Changing a nanobody against an AlpA family transcriptional regulator

The target is an AlpA family transcriptional regulator from Rhodobacterales.

Target sequence: MTALTNSTAIPAEPPKFSPAALVPNALLRTPDVCAVTGMARPTLYEAMAKGIFPRPIKLGEKSSAWGAAEVNMWCAYRLAGKTEDQLKTLVIELTEARKHCA

Starting nanobody binder, numbered sequentially along the chain: QVQLVESGGGLVQAGGSLRLSCAASGATSSLLRMTWFRQAPGKEREFVAAVFLIGGLTTYLPSVKGRFTISRDNAKNTVYLQMSSLKPEDTAVYYCGGTDPNSGGTPGNPDYWGQGTQVTVSS

This is the structural model for those sequences.
Amino acid sequence: MTALTNSTAIPAEPPKFSPAALVPNALLRTPDVCAVTGMARPTLYEAMAKGIFPRPIKLGEKSSAWGAAEVNMWCAYRLAGKTEDQLKTLVIELTEARKHCA
Amino acid sequence: QVQLVESGGGLVQAGGSLRLSCAASGATSSLLRMTWFRQAPGKEREFVAAVFLIGGLTTYLPSVKGRFTISRDNAKNTVYLQMSSLKPEDTAVYYCGGTDPNSGGTPGNPDYWGQGTQVTVSS
């Protein structure tokens, strides 16, 4: 995006955090995840590829989402100053935890 | 090293309640997740519930969801399993496990284990 937007437009800036992320069982789509984590979409995709952010769950054939609880866990680890290696371990453990719950 | 000690097991009638405790000591700042498992005679050890120590995410075995609640007291480095509506099928030795991301263990399996506490539910 160029440095200046027109002065008559209301900025299309997303909220700094998504209200849906405050609900423990909410399902978050990509725009909500980006708003909550502060990651741009390409950064989010790279983080998933590097194994430092969990991959989404499938809701249907063409629909995917993340649990708000998992996204908030990731944010809590980032705020606690955890390293990328510790985030990779968190992602593995979160993914394994999915296998044990309903 | 981390040491885990379970307590609170015992004999209870069906429909009753028990609260298990798992006290952690030692190098506990590295722990990521605390898990309850159980093992009945002749059966494999079974996941029951877990809590992540940062962020507080909890997960449960489907057959115990709604009856068991895992919680923690950060000030005491203690994790609890509140069990209610107990059934004879819940009879087992209950083990507390701790996952340490720095220990290099198998994903999903605790790196530290307690000695276990017996829970017996009579009909």

Every structure and binding outcome here is computed, not measured.

1. The starting binder has no reliably modelled position on the target, so the contacts of its CDR2 residues I54 and L57 are unknown. Do I54L and L57M make it a weaker binder? Result: Not weaker; stronger, in fact, by prediction. L54 rests against target Y77, and M57 against A69, E70, M73 and L94. Better nonpolar packing may be responsible, though neither change is isolated. This variant becomes the template, the running best on which changes are made.

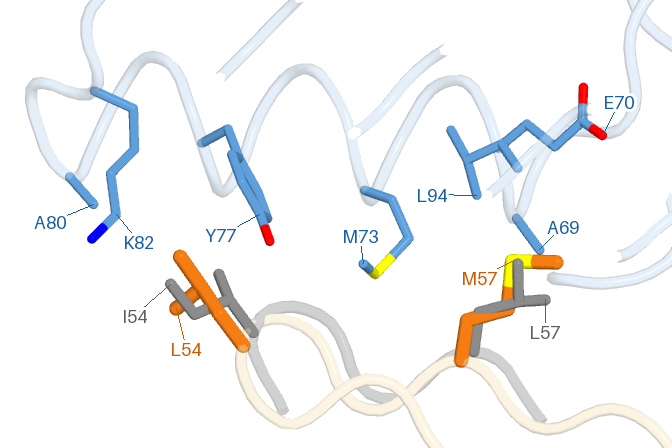
I54L and L57M near target M73, Y77 and L94, with old side chains gray, new ones orange and target residues blue. Here and below, any dashes link polar atoms that lie close in one sampled model; the discussion ignores those that don't recur across predictions.

2. In CDR1, R33 forms a salt bridge with target E93. Does R33H compromise recognition of the target? Result: Yes, predicted recognition is severely compromised. No dependable complex emerges. Histidine is shorter and mostly uncharged, so it probably cannot sustain the bridge.

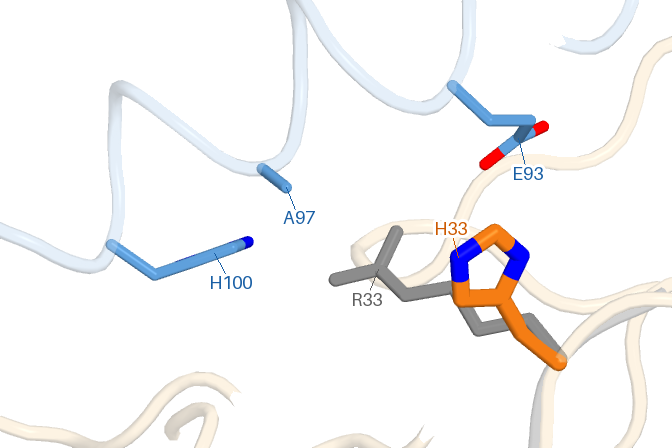
R33H beside target E93, A97 and H100.

3. In CDR2, F52 sits against target M73, L90, E93, L94 and A97, while G56 grazes M73. Are F52I and G56R together positive, negative or null for affinity? Result: Strongly negative, as modelled. The binder's placement becomes uncertain. Isoleucine may cover less of this largely nonpolar patch, or arginine may crowd its edge.

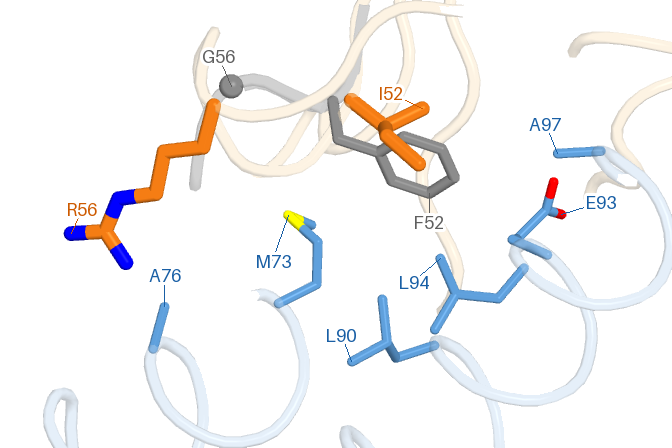
F52I and G56R near target M73, L90 and L94.

4. How would binding shift if the binder took on R33G, replacing the salt bridge partner of target E93? Result: It is predicted to weaken greatly. No clear binding arrangement remains. Glycine has no side chain, which again points to the lost charge pair.

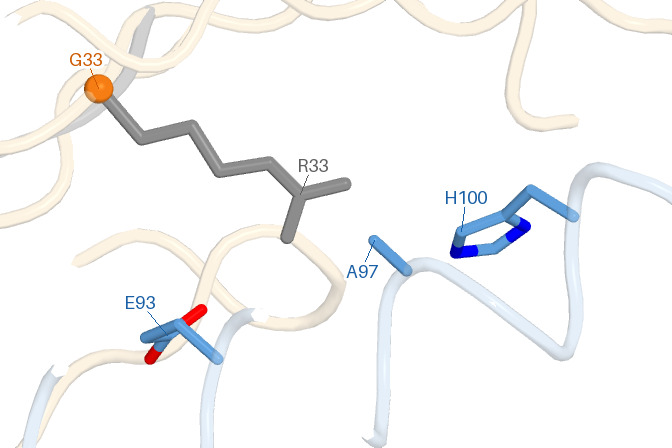
R33G beside target E93, A97 and H100.

5. In CDR3, P101 touches target T89, and P107 touches target I92. Do P101R and P107K make this a weaker binder? Result: Yes, a far weaker one in the prediction. The binder no longer docks convincingly. Exchanging rigid prolines for flexible, charged residues may loosen the loop, but either change could be responsible.

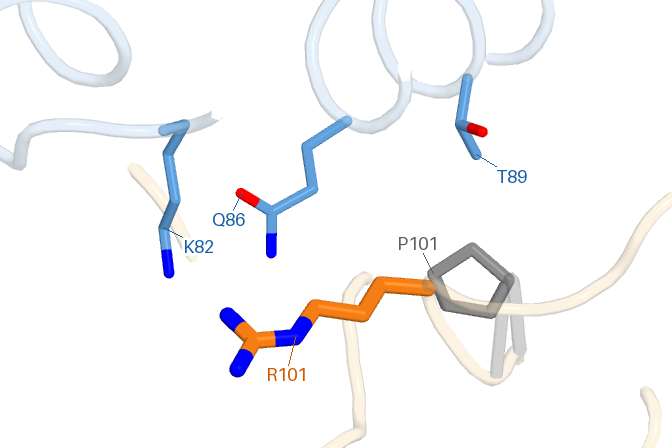
P101R near target K82, Q86 and T89.

6. The ring of binder F52 covers the patch around target M73, L90 and L94. Does F52L compromise recognition? Result: Yes, computed recognition suffers badly. The interface becomes undefined. Leucine is also hydrophobic, so the ring's size and flat shape probably matter.

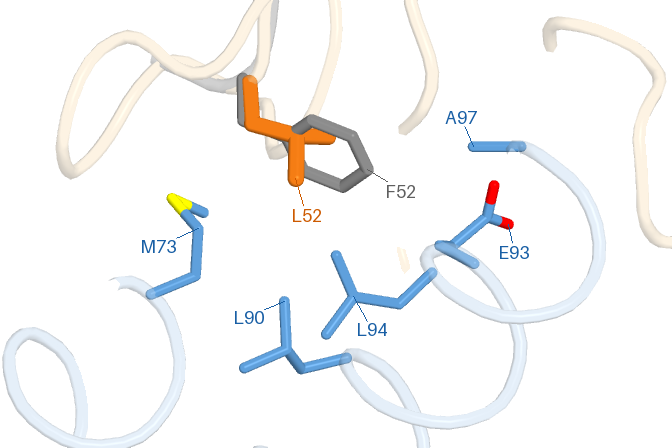
F52L among target M73, L90 and L94.

7. In CDR3, the backbone of G108 hydrogen bonds to target E93. Is G108V positive, negative or null for affinity? Result: Strongly negative, by prediction. No trustworthy fit is found. Branched valine may prevent the backbone shape that this bond requires.

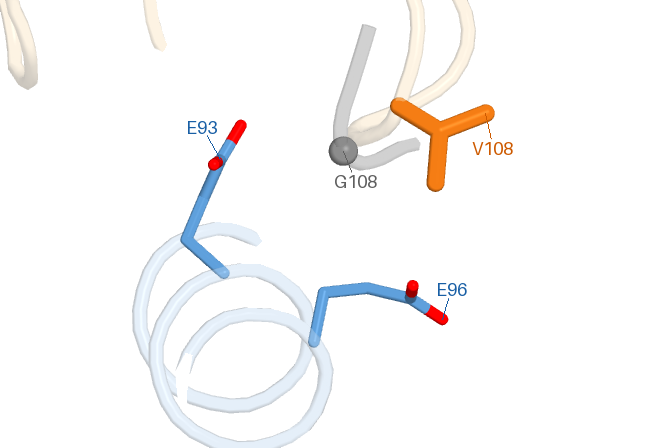
G108V beside target E93 and E96.

8. Binder L54 leans on target Y77. How would binding shift with L54R? Result: It is expected to weaken sharply. The binder loses its settled position. A long, charged side chain probably suits this contact less than a compact, nonpolar one, and nearby target K82 might repel it.

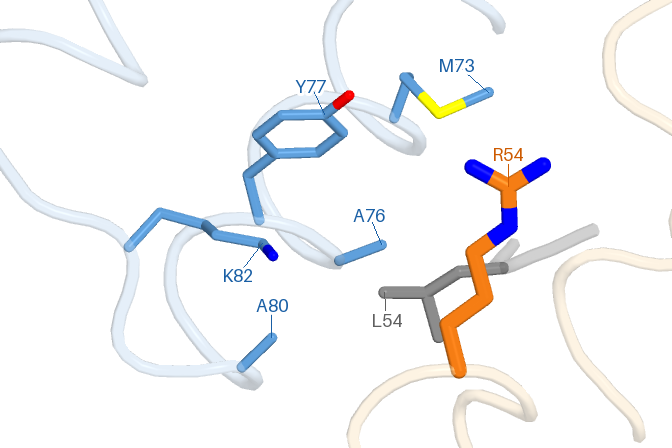
L54R near target Y77, A80 and K82.

9. Does G108N, at the glycine whose backbone bonds to target E93, make this a weaker binder? Result: Yes, much weaker, as modelled. The complex is again uncertain. A polar replacement fails as a nonpolar one does, suggesting that glycine's smallness or flexibility is what counts.

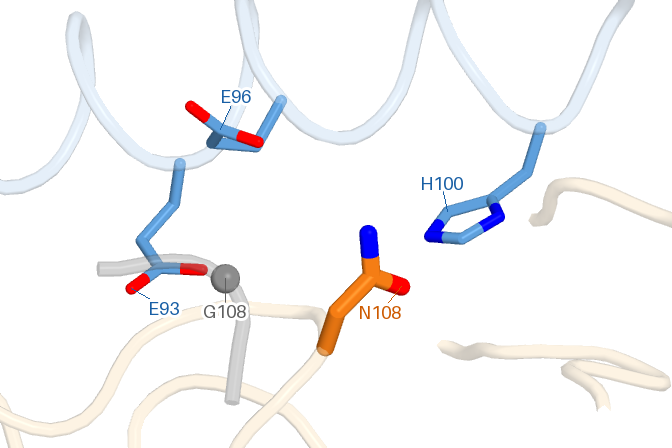
G108N beside target E93, E96 and H100.

10. Binder F52 lies on the patch around target L90, and binder P107 meets target I92. Do F52Y and P107L compromise recognition? Result: Yes, predicted recognition falls steeply. No contacts can be reliably assigned. Burying a hydroxyl or losing proline's rigidity could each be costly.

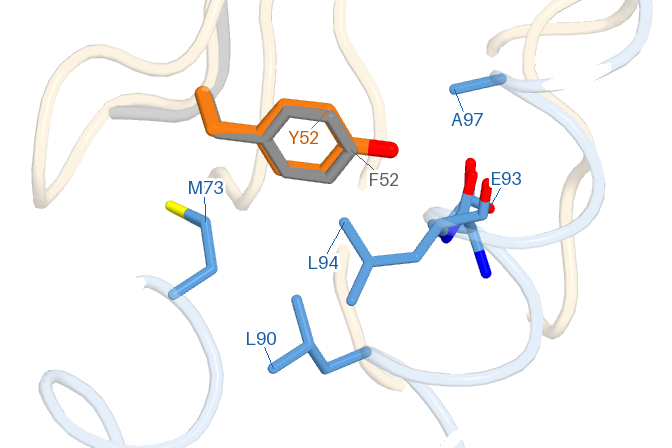
F52Y among target M73, L90, E93 and L94.

11. In CDR2, T59 contacts target C101. Is T59Y positive, negative or null for affinity? Result: Positive, by prediction. Y59 lies against target A97 and H100 instead, and binder P107 gains contact with target E96. The broad ring probably covers the end of this helix better than threonine does. This variant becomes the template.

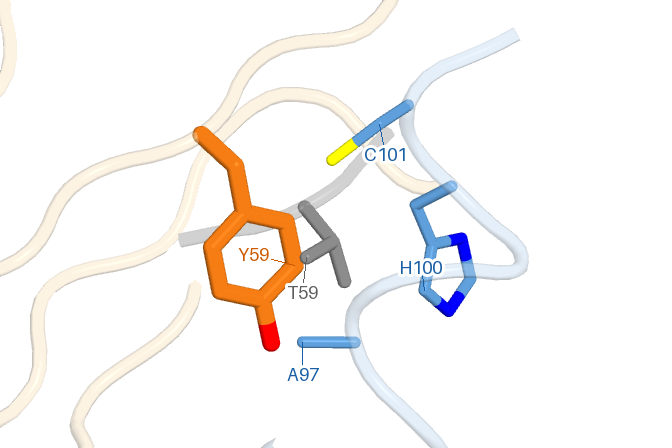
T59Y near target A97, H100 and C101.

12. Binder R33 pairs with target E93, and binder F52 contacts M73, L90, E93 and L94. How would binding shift with R33K and F52H? Result: It is predicted to weaken greatly. No convincing complex forms. Lysine keeps the positive charge, so the smaller, more polar histidine ring is the likelier cause, though this variant cannot separate them.

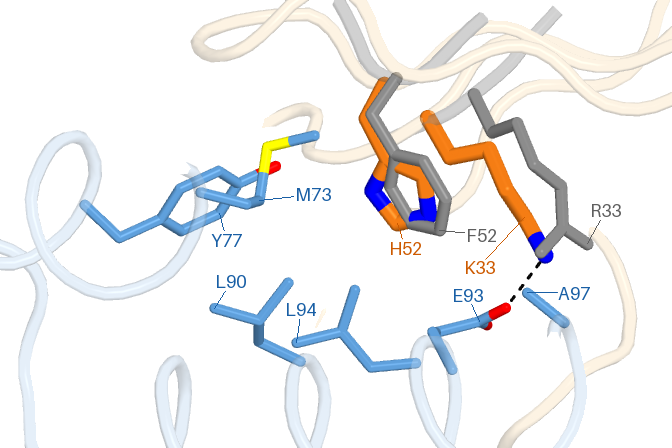
R33K and F52H near target M73, L90 and E93.

13. Does F52Y alone, altering the ring that meets target M73, L90, E93 and L94, make this a weaker binder? Result: Yes, far weaker in the prediction. Its placement becomes unreliable. Tyrosine adds only a hydroxyl, so the site seems to lack either room or a bonding partner for it.

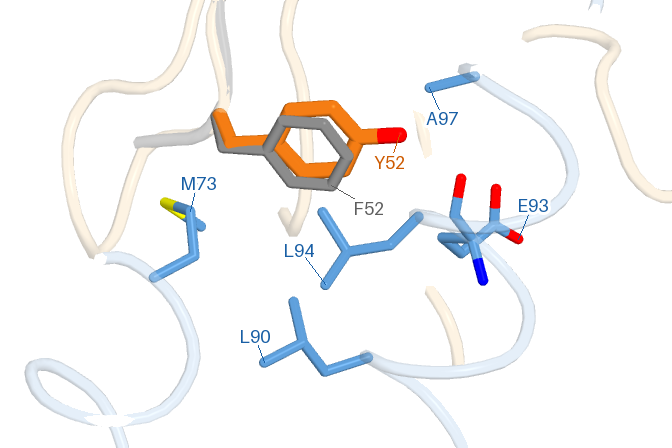
F52Y among target M73, L90, E93 and L94.

14. In CDR3, G104 makes no consistent contact with the target. Does G104N compromise recognition? Result: No, predicted recognition improves. N104 has no lasting contact either, although binder L32 now reaches target T89. The contacts do not directly explain the gain, which might come from a shift in loop shape. G104N joins the template.

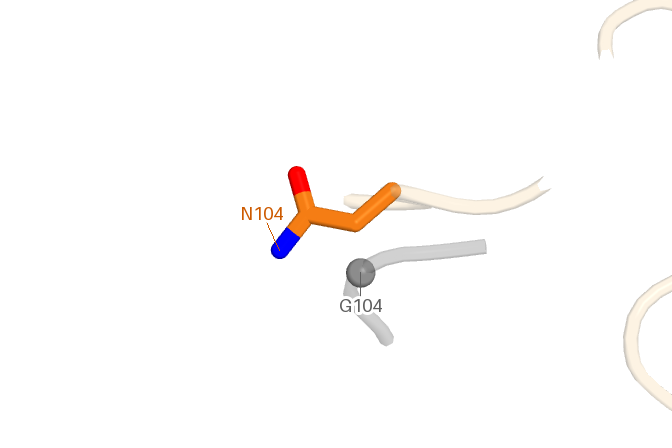
G104N, with no target residue close enough to be drawn.

15. In CDR1, L32 touches target T89, L90 and E93, while binder G108 bonds to E93 through its backbone. Are L32I and G108N positive, negative or null for affinity? Result: Strongly negative, as computed. The binder has no clear position. G108N is already damaging alone in variant 9, so little can be concluded about L32I.

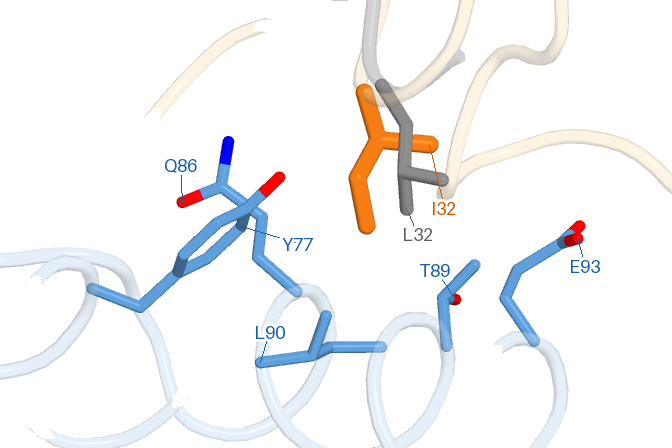
L32I near target T89, L90 and E93.

16. Binder L54 now contacts target Y77 and K82. How would binding shift with L54A? Result: It is expected to weaken greatly. A54 keeps Y77 but loses K82, while binder L32, T99 and P101 gain contacts with target Y77, E93 and Q86, respectively. Alanine is probably too small here, and the added contacts do not compensate.

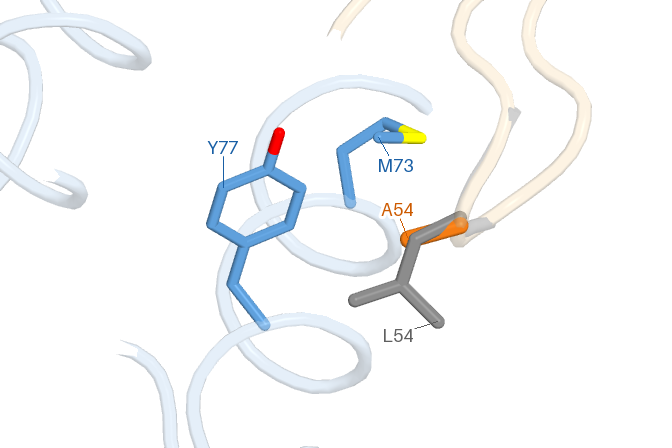
L54A beside target M73 and Y77.

17. Binder R33 lies against target E93 and forms a salt bridge with it, while binder L54 meets Y77 and K82. Do R33K and L54I make this a weaker binder? Result: Not weaker; stronger, in fact, as modelled. K33 keeps the bridge, and I54, the starting residue restored, nestles against target A76, Y77 and A80. Binder T99 gains contact with target E93, and binder P101 touches Q86 and makes a backbone hydrogen bond to T89. Isoleucine may fit the helix better while lysine preserves the charge, but neither earns separate credit. Both enter the template.

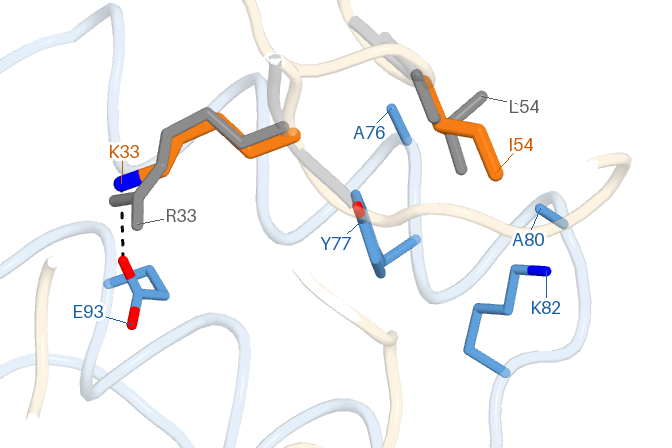
R33K and L54I near target A76, Y77, A80 and E93.

18. Binder K33 now supplies the salt bridge to target E93. Does K33H compromise recognition? Result: Yes, predicted recognition is severely compromised. No dependable arrangement survives. As in variant 2, histidine probably lacks the charge and reach to pair with E93.

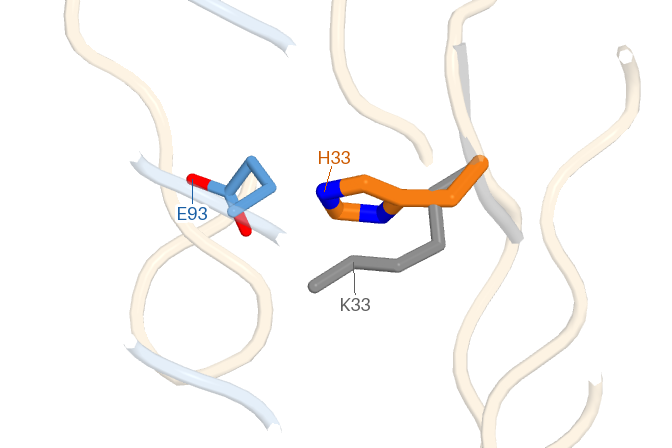
K33H beside target E93.

19. Binder G108 still makes its backbone hydrogen bond to target E93. Is G108R positive, negative or null for affinity? Result: Negative, by prediction. R108 loses that bond, touches target E96 and sits close to the positively charged target K99. Binder N102 gains a hydrogen bond to target Q86, while binder P101 loses its contact there. The missing backbone bond and charge repulsion probably outweigh the gains.

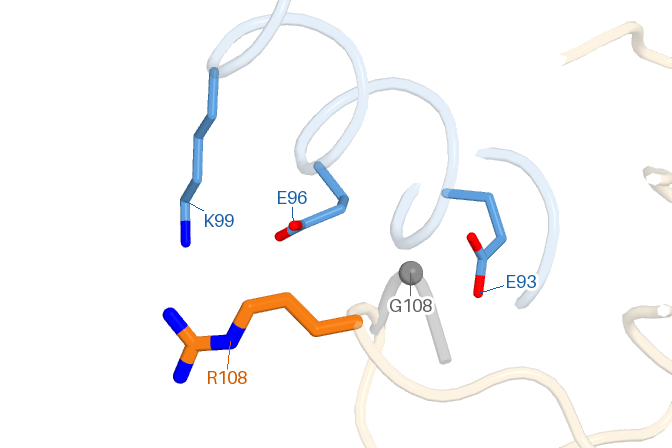
G108R near target E93, E96 and K99.

The best design is variant 17, which differs from the start by R33K, L57M, T59Y and G104N. It has a confidently modelled interface and is predicted to bind far better than the starting nanobody.

Final sequence: QVQLVESGGGLVQAGGSLRLSCAASGATSSLLKMTWFRQAPGKEREFVAAVFLIGGMTYYLPSVKGRFTISRDNAKNTVYLQMSSLKPEDTAVYYCGGTDPNSNGTPGNPDYWGQGTQVTVSS

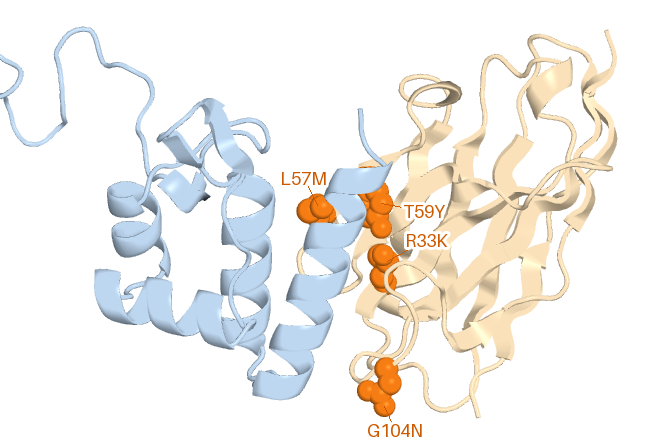
The whole final complex, with the target pale blue, the binder pale orange and side chains that differ from the start as orange spheres.

The predictions favor a binder that covers the nonpolar surface of the target's helices while satisfying target E93. That glutamate takes a salt bridge from lysine or arginine at binder position 33 and a backbone hydrogen bond from G108. The patch around target M73, L90 and L94 prefers phenylalanine at 52, and target Y77 suits a medium-sized hydrophobic residue, isoleucine or leucine, at 54. Binder L32, M57, P101 and P107 extend the packing, though their separate contributions are untested. Tyrosine is favored at 59, against target A97 and H100, and asparagine at 104, apparently indirectly.

The predictions argue against histidine or glycine at 33, even close substitutes such as leucine or tyrosine at 52, alanine or arginine at 54, replacing both CDR3 prolines with positive residues, and adding a side chain at 108.